Client: The target is a type VII secretion system (Wss) protein, ESAT-6, from Thermomonosporaceae. Its helices present a long, greasy surface edged with charged and polar groups. How does a minibinder cover the greasy part while suiting those edges?

The target sequence is: MAAGQYGSFDPSSYHFSDQDLQQIITKTANAVTEMNTVNSTVQAHTDSLVDANRSDSGQILSTHLTTWTTDFNTCVNNLNDLNSKATALLQVNRSTGLDTTSQAR

The starting binder is: MLEKIEKLRKKLRKKMKRLKEIIDYNNPDGAKEAEEIIKEIRKLMIKILKEWAKFFYLIFVKDEDEEEKEEALELVENIFETLERIEKELQ

In silico complex, binder last:
């Protein structure tokens, strides 16, 4: 009888409704925009700090900024691609029988 | 559901506000504080991207289209690998 408790941890029990998926898509787009803005702002201020401070700390920060920008942009682009795939999935769900949840947009 | 990510984004916004305050004061005396805040901001961004990649993993691991699932999970894996690399470089 004790064994009946293990079934509650099945990963397949995680279900994303259309509402959940729409929420994830919208929040991802907002987060990507915010993180791109953050990255641009940080890069601008880091460039100013490097120019004003020719110390070892400034030089180390400049080297890490170049690597960071390239790799960060790669991650954000992949996240955008994933979000586009999720958007296509939601559109398939809508085509198979749902009107839009709201025509407010 | 997205609660952990929203908490991290709130912390990010707080740190960005602090950075803006240092910049608006327009004095180079805050340069060391700005450098530390920028480092903290980058650490938060890494954490946020990791959590977001986990969500997309959970979405696409159940995708019935094997080709779409493989493509999506490859993008997720690439995100995790890249984030591990830049996290090591922040140390």
């Amino acid at each position: 009888m004790a064994a009946g408790q293990y079934g509650s941890f099945d990963p397949s029990s995680y279900h994303f409704s259309d509402q959940d998926l729409q929420q994830i898509i919208t929040k991802t787009a907002n987060a990507v925009t915010e993180m791109n803005t953050v990255n641009s702002t940080v890069q601008a201020h880091t460039d100013s700090l490097v120019d004003a401070n020719r110390s070892d700390s400034g030089q180390i920060l400049s080297t890490h900024l170049t690597t960071w920008t390239t790799d960060f942009n790669t991650c954000v682009n992949n996240l955008n691609d994933l979000n586009s795939k999720a958007t296509a999935l939601l559109q398939v769900n809508r085509s198979t029988g749902l009107d839009t949840t709201s025509q407010a947009r | 559901m997205l609660e952990k990510i929203e908490k991290l984004r709130k912390k990010l916004r707080k740190k960005m506000k602090r950075l803006k305050e240092i910049i608006d004061y327009n004095n180079p005396d805050g340069a060391k504080e700005a450098e530390e805040i920028i480092k903290e901001i980058r650490k938060l961004m890494i954490k946020i991207l990791k959590e977001w990649a986990k969500f997309f993993y959970l979405i696409f691991v159940k995708d019935e289209d094997e080709e779409e699932k493989e493509e999506a999970l490859e993008l997720v894996e690439n995100i995790f690998e890249t984030l591990e690399r830049i996290e090591k470089e922040l140390q």

Consultant: We can compare each design with the current lead, the best so far. All the structures and outcomes are computed predictions, with no experimental test behind them.

Client: Binder L49 rests against target M35 and F72, and binder R85 forms a salt bridge with target D71. Does L49->K + R85->Y strengthen or weaken the complex?

Consultant: It is predicted to weaken it greatly, and no reliable pose emerges. Burying a lysine in a hydrophobic patch and losing a salt bridge could both be costly, but their effects can't be separated here.

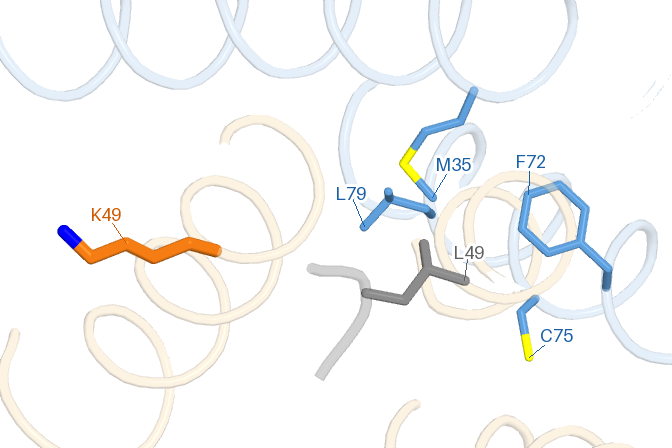
L49->K overlaid on the lead's pose near target M35 and F72, with the old side chain gray, the new one orange and target residues blue. Here and below, any dashes link polar atoms that lie close in one sampled model; the description keeps to bonds found in a majority of the models.

Client: Binder R42 lies on target W68. Binder W52 touches target K27, A31 and L79 and hydrogen-bonds to T28. Would R42->K + W52->Q disrupt binding?

Consultant: Yes, modelled binding is badly disrupted. The binder sits differently, with K42 beside target A31 and E34, and Q52 only grazing target L65 and W68. This pair alone can't tell us which swap is responsible.

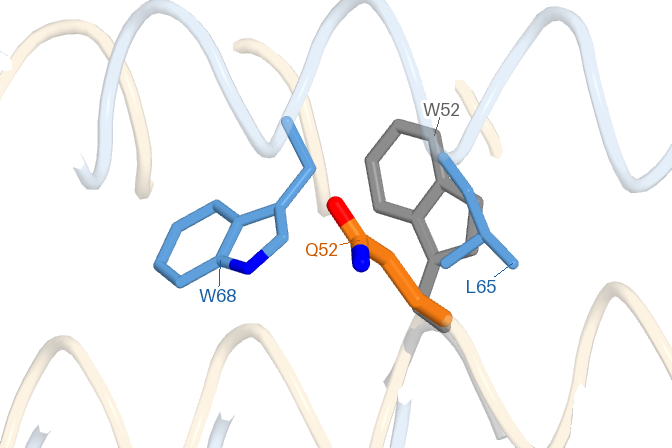
W52->Q near target L65 and W68, with the old binder overlaid on the variant's pose.

Client: Binder L2 touches target K27, and binder L75 sits among target N78, D81, L82 and K85. Could L2->S + L75->D boost affinity?

Consultant: No, predicted affinity falls sharply, with no dependable pose to inspect. An aspartate may be unwelcome beside the target's acidic D81 and greasy L82, though the serine could contribute.

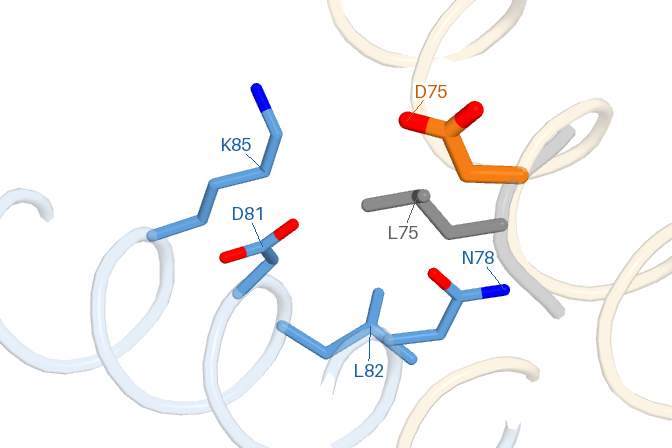
L75->D overlaid on the lead's pose near target N78, D81, L82 and K85.

Client: Would W52->Q alone, taking that ring away from target K27, T28, A31 and L79, be expected to raise or lower binding?

Consultant: Raise it, by a large predicted margin, so this becomes the current lead. Q52 keeps only the contact with target L79, while binder M16, I23 and E35 pick up target V42, L49 and L61, respectively. Perhaps tryptophan is too bulky to let the helices settle. This also implicates R42->K in the earlier pair's setback.

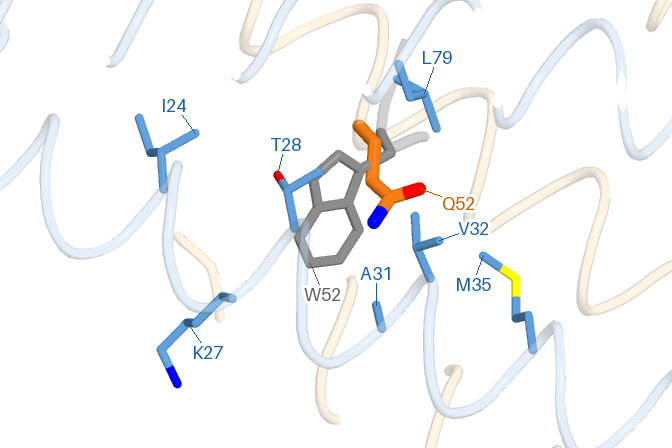
W52->Q among target K27, T28, A31 and L79.

Client: Binder L2 touches target K27, and binder R9 touches target A31 and pairs with E34. Binder L19 and K54 meet target H45 and F9. Does L2->Q + R9->Q + L19->Q + K54->Y strengthen or weaken the complex?

Consultant: It does neither in the predictions, so the lead stays. Binder Q9 and Q19 hydrogen-bond to target E34 and H45, Q2 still touches target K27, and Y54 meets target Y6. The new hydrogen bonds may offset the lost salt bridge.

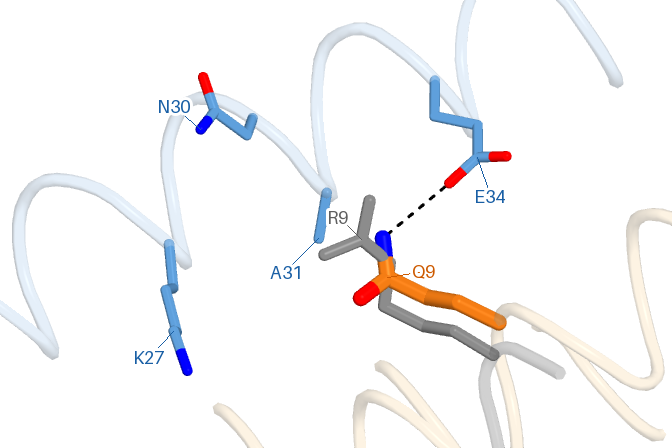
R9->Q near target A31 and E34.

Client: In the current lead, R42 lies against target L65 and W68. Would R42->E disrupt binding?

Consultant: Yes, predicted binding suffers severely in this background. The pose shifts, leaving E42 against target A31 and near the like charge of E34, and binder L19 loses target H45. Arginine's contacts may help hold this particular design in register.

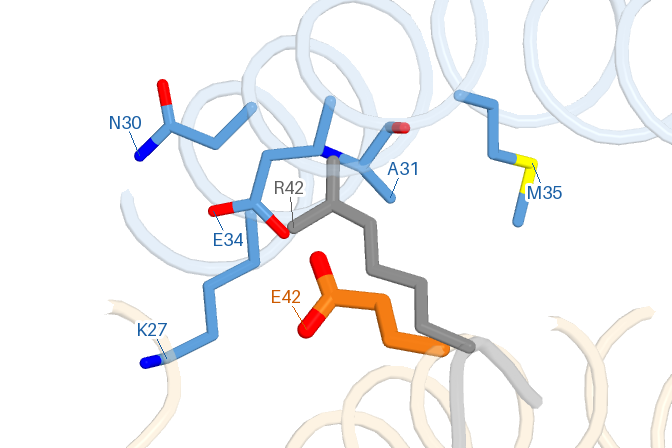
R42->E near target A31 and E34, with the old binder overlaid on the variant's pose.

Client: Binder K50 has no lasting contact with the target. Could K50->R boost affinity?

Consultant: No, binding is expected to stay level, and the swap isn't kept. Arginine finds no partner either, and it preserves the charge, which probably explains the indifference.

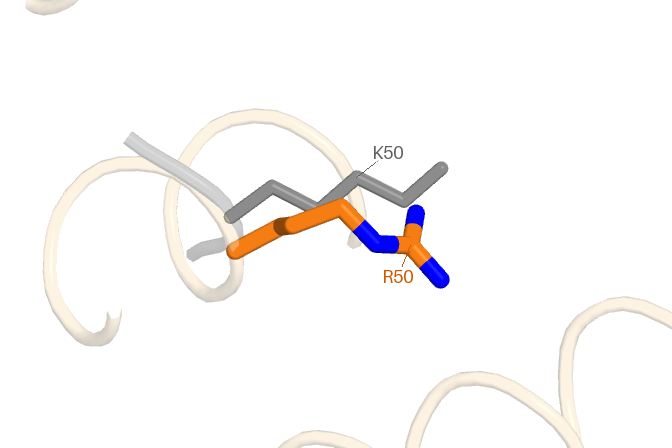
K50->R, with no target residue close enough to draw.

Client: Binder R13 leans on target E34 and forms a salt bridge with it. Should R13->N raise or lower binding relative to the current lead?

Consultant: Lower it, according to the predictions. N13 makes no steady contact, presumably because asparagine lacks both the reach and the charge to engage that glutamate.

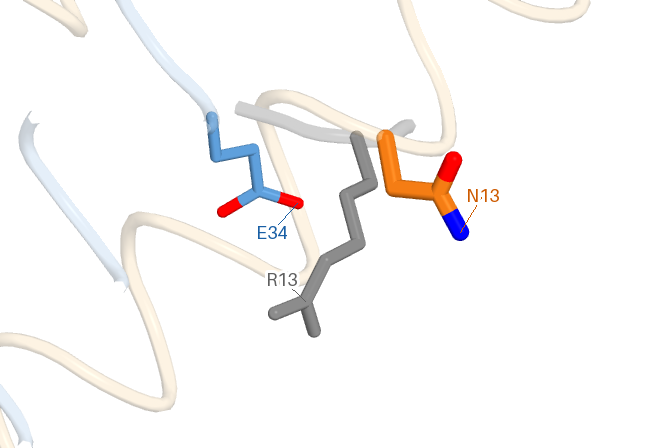
R13->N beside target E34.

Client: Binder L75 now touches target N78, L82 and K85. Does L75->N strengthen or weaken the complex?

Consultant: Neither, as modelled, so leucine stays. N75 still meets target N78 and L82. Since a neutral polar group is tolerated, the earlier trouble with L2->S + L75->D may come from the negative charge or from the serine.

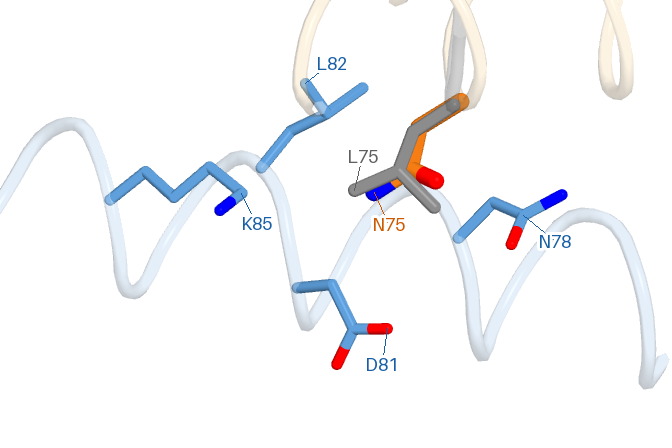
L75->N among target N78, D81, L82 and K85.

Client: Binder I59 nestles against target F16, L21 and I24, while binder K62 hydrogen-bonds to the backbone of target P11 and Y14. Would I59->W + K62->Y disrupt binding?

Consultant: Yes, the computed loss is large. W59 keeps target F16 and L21 but trades I24 for L89. Y62 loses the backbone bonds and merely brushes target F9. Crowding by the larger ring, the missing bonds, or both could be responsible.

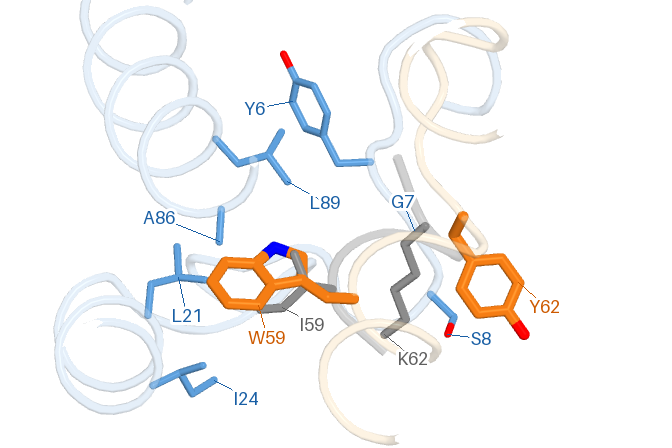
I59->W + K62->Y near target Y6, L21, I24 and L89.

Client: Binder Y57 touches target Y6, and binder I86 touches target W68 and D71. Could Y57->K + I86->M boost affinity?

Consultant: Yes, predicted binding improves, and both swaps enter the current lead. K57 has no steady partner, while M86 keeps the old contacts and adds target F72. Binder Q52 and F56 also gain target T28 and A86. Flexible methionine may reach further into the aromatic patch, although neither swap appears alone.

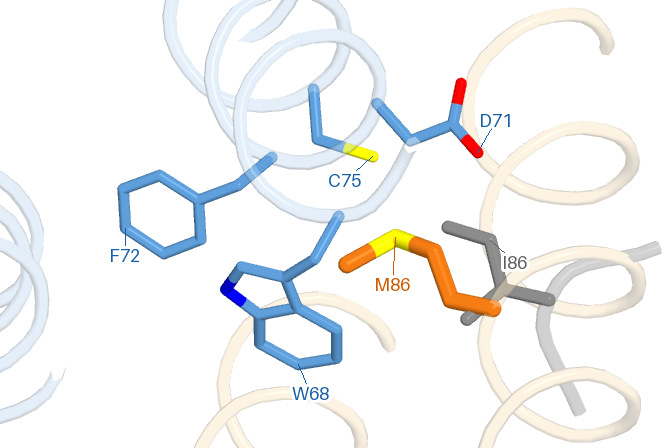
I86->M near target W68, D71 and F72.

Client: Binder A31 grazes target L49, and binder I38 touches target V42 and T63. Binder R42 lies on target L65 and W68 and bonds to the T63 backbone, while binder M45 covers target M35, V38, N39 and F72. Would A31->Y + I38->N + R42->P + M45->D raise or lower binding?

Consultant: The prediction is that it lowers it. Binder Y31, N38 and P42 touch target L49, L61 and W68, respectively. D45 hydrogen-bonds to target N39 and meets W68 and F72. Those contacts may not repay the cost of burying a carboxylate and putting proline in a helix.

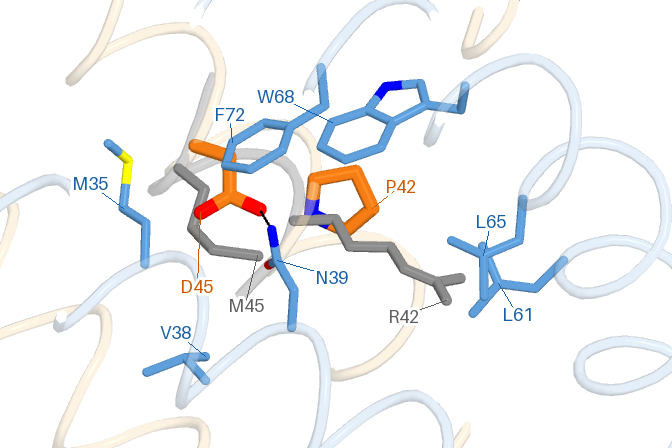
M45->D + R42->P near target N39, W68 and F72.

Client: Binder M1 has no steady partner, and binder E68 only skims target K85. Binder F55 touches target I24, and binder F56 spans target T28, L79, L82, N83 and A86. Does M1->F + F55->M + F56->V + E68->R strengthen or weaken the complex?

Consultant: It weakens the modelled complex greatly. F1 stays free, M55 keeps target I24 and R68 reaches target L89, but V56 retains only target T28 and L82. Losing that ring's broad coverage is a plausible cause, though it isn't isolated.

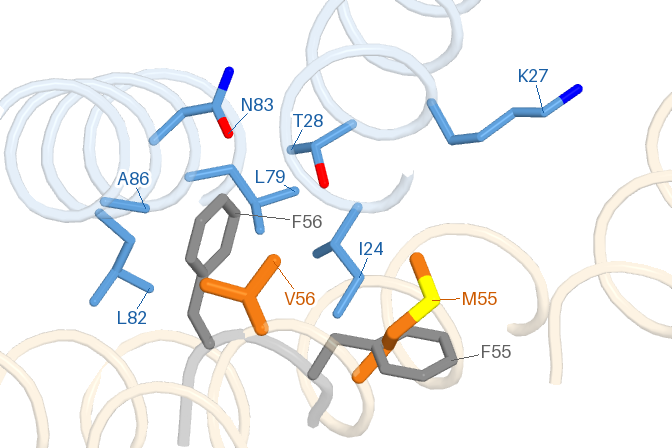
F56->V + F55->M near target I24, T28, L79 and L82.

Client: Binder M16 lies along target V38, T41 and V42, and binder K57 has no regular contact. Would M16->T + K57->Y disrupt binding?

Consultant: No, predicted binding looks undisturbed, and the lead stands. T16 keeps only target T41, and Y57 finds no steady partner. Binder L19 and K20 pick up target V42 and T41, which may compensate for the shorter side chain.

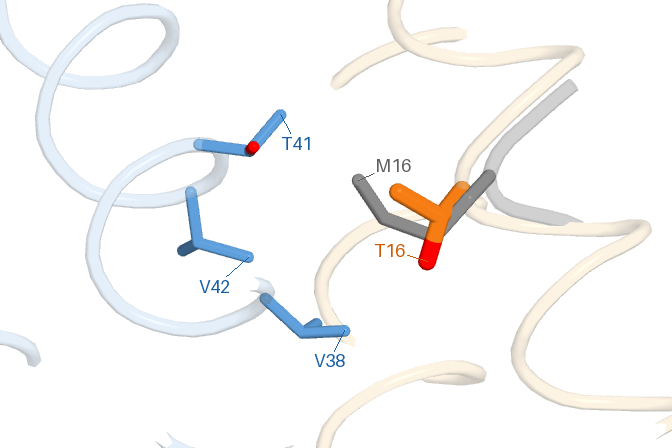
M16->T beside target V38, T41 and V42.

Client: Binder Q52 touches target T28 and L79. Could Q52->I boost affinity?

Consultant: No, computed binding stays level, so glutamine remains. Isoleucine meets the same residues, suggesting that moderate size matters more here than the amide does.

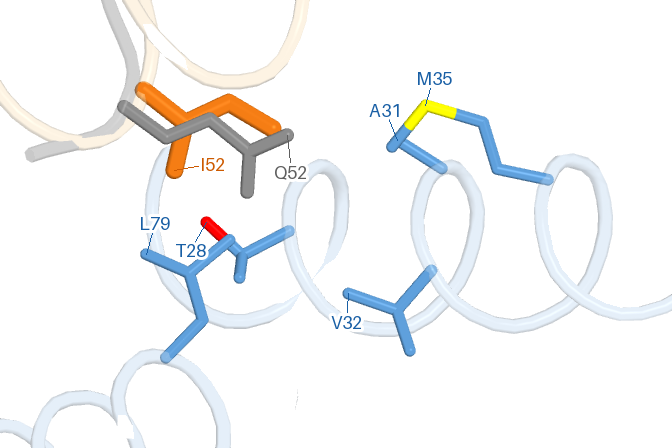
Q52->I near target T28 and L79.

Client: Binder R9 rests on target A31 and pairs with E34. Would R9->E be expected to raise or lower binding?

Consultant: Lower it, on these predictions. E9 puts a negative charge near target E34, probably turning attraction into repulsion. The glutamine seen earlier offers a hydrogen bond without that penalty.

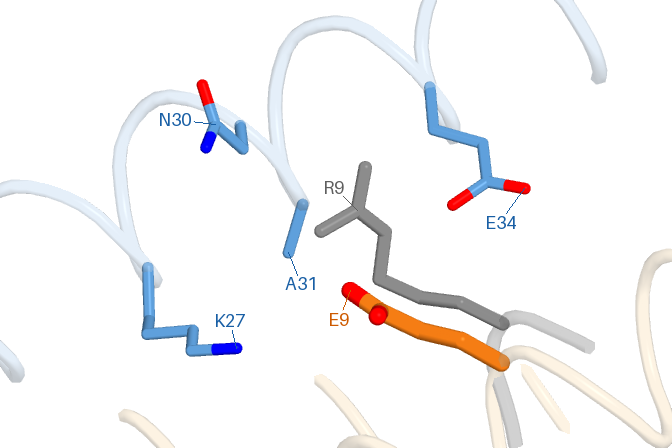
R9->E near target A31 and E34.

Client: Binder R13 pairs with target E34, binder L19 and F55 touch target H45 and I24, and binder Q52 meets target T28 and L79. Does R13->P + L19->I + Q52->K + F55->W strengthen or weaken the complex?

Consultant: It is predicted to weaken it severely. P13 hardly reaches target E34, I19 and K52 keep their predecessors' partners, and W55 moves to target F16. The lost salt bridge, a proline in the helix and a charge beside target L79 could all contribute.

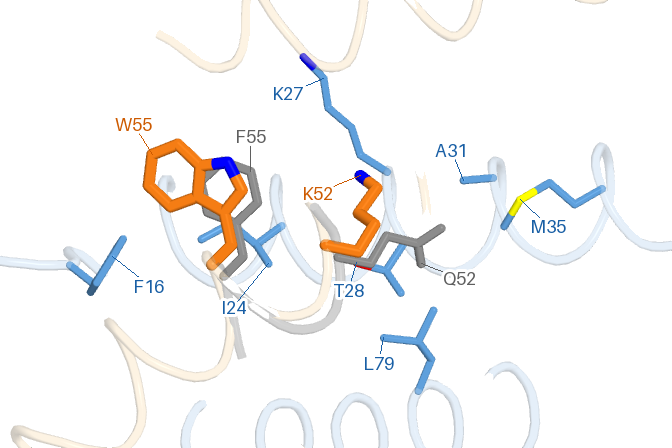
Q52->K + F55->W near target F16, I24, T28 and L79.

Client: Binder R42 bonds to the backbone of target T63 and touches L65 and W68. Binder F55 touches target I24, while binder K50 and K57 lack steady partners. Would R42->E + K50->R + F55->I + K57->Y disrupt binding?

Consultant: No, it enhances predicted binding and becomes the current lead. E42 hydrogen-bonds to target H64 and lies against W68. I55 keeps target I24, Y57 meets target Y6, and R50 remains free. No swap can take sole credit. Since R42->E alone fares badly in an earlier lead, its effect seems to depend on the rest of the binder keeping it near target H64 and away from E34.

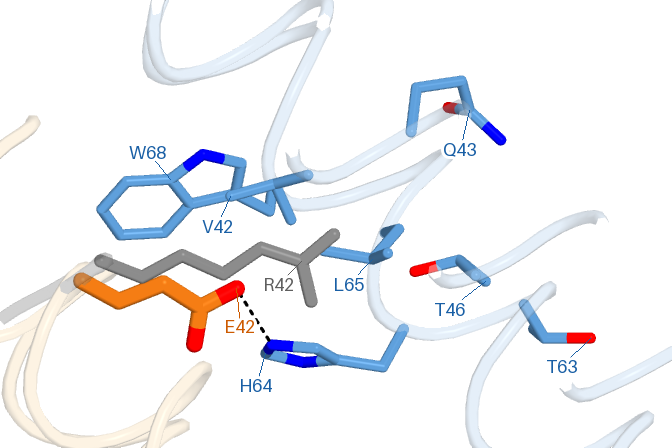
R42->E near target T63, H64, L65 and W68.

Client: Which design comes out best overall?

Consultant: That last one, with a confidently modelled interface and far better predicted binding than the start. It carries R42->E + K50->R + W52->Q + F55->I + I86->M, with position 57 back to tyrosine.

Its sequence is: MLEKIEKLRKKLRKKMKRLKEIIDYNNPDGAKEAEEIIKEIEKLMIKILREQAKIFYLIFVKDEDEEEKEEALELVENIFETLERMEKELQ

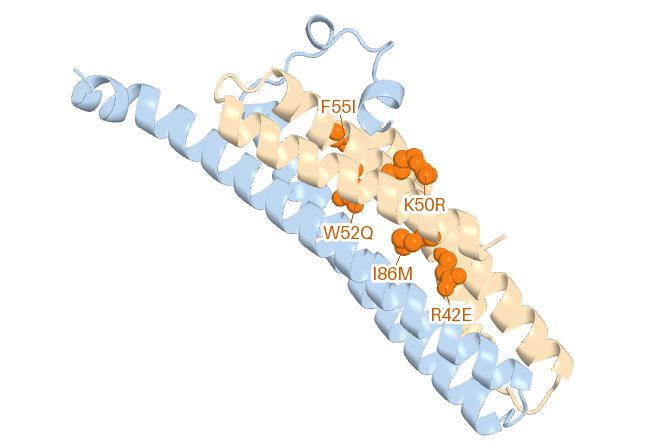
The whole final complex, with the target pale blue, the binder pale orange and side chains that differ from the start as orange spheres.

Client: So what does this target want from a binder?

Consultant: The predictions favor a continuous hydrophobic face. Binder M45, L49 and M86 cover the patch around target M35, W68 and F72. An aromatic F56 spans target L79 and L82, and the compact I55 and I59 meet target I24. Binder position 52 does best with a medium-sized neutral residue, glutamine or isoleucine, and replacing its tryptophan gives the clearest gain from a single swap.

At the edges, they favor binder arginines at 9 and 13 facing target E34, and the best design keeps binder R85 against target D71 and binder K62 on the target backbone. Binder position 75 accepts leucine or asparagine, while the choice of arginine or glutamate at 42 depends on the surrounding sequence.

They argue against an acid at binder position 9, a short neutral residue at 13 and a bulky ring at 52. With less certainty, because the swaps come in groups, they also disfavor charges in the hydrophobic face, prolines in the helices, a small residue at 56 and an oversized one at 59.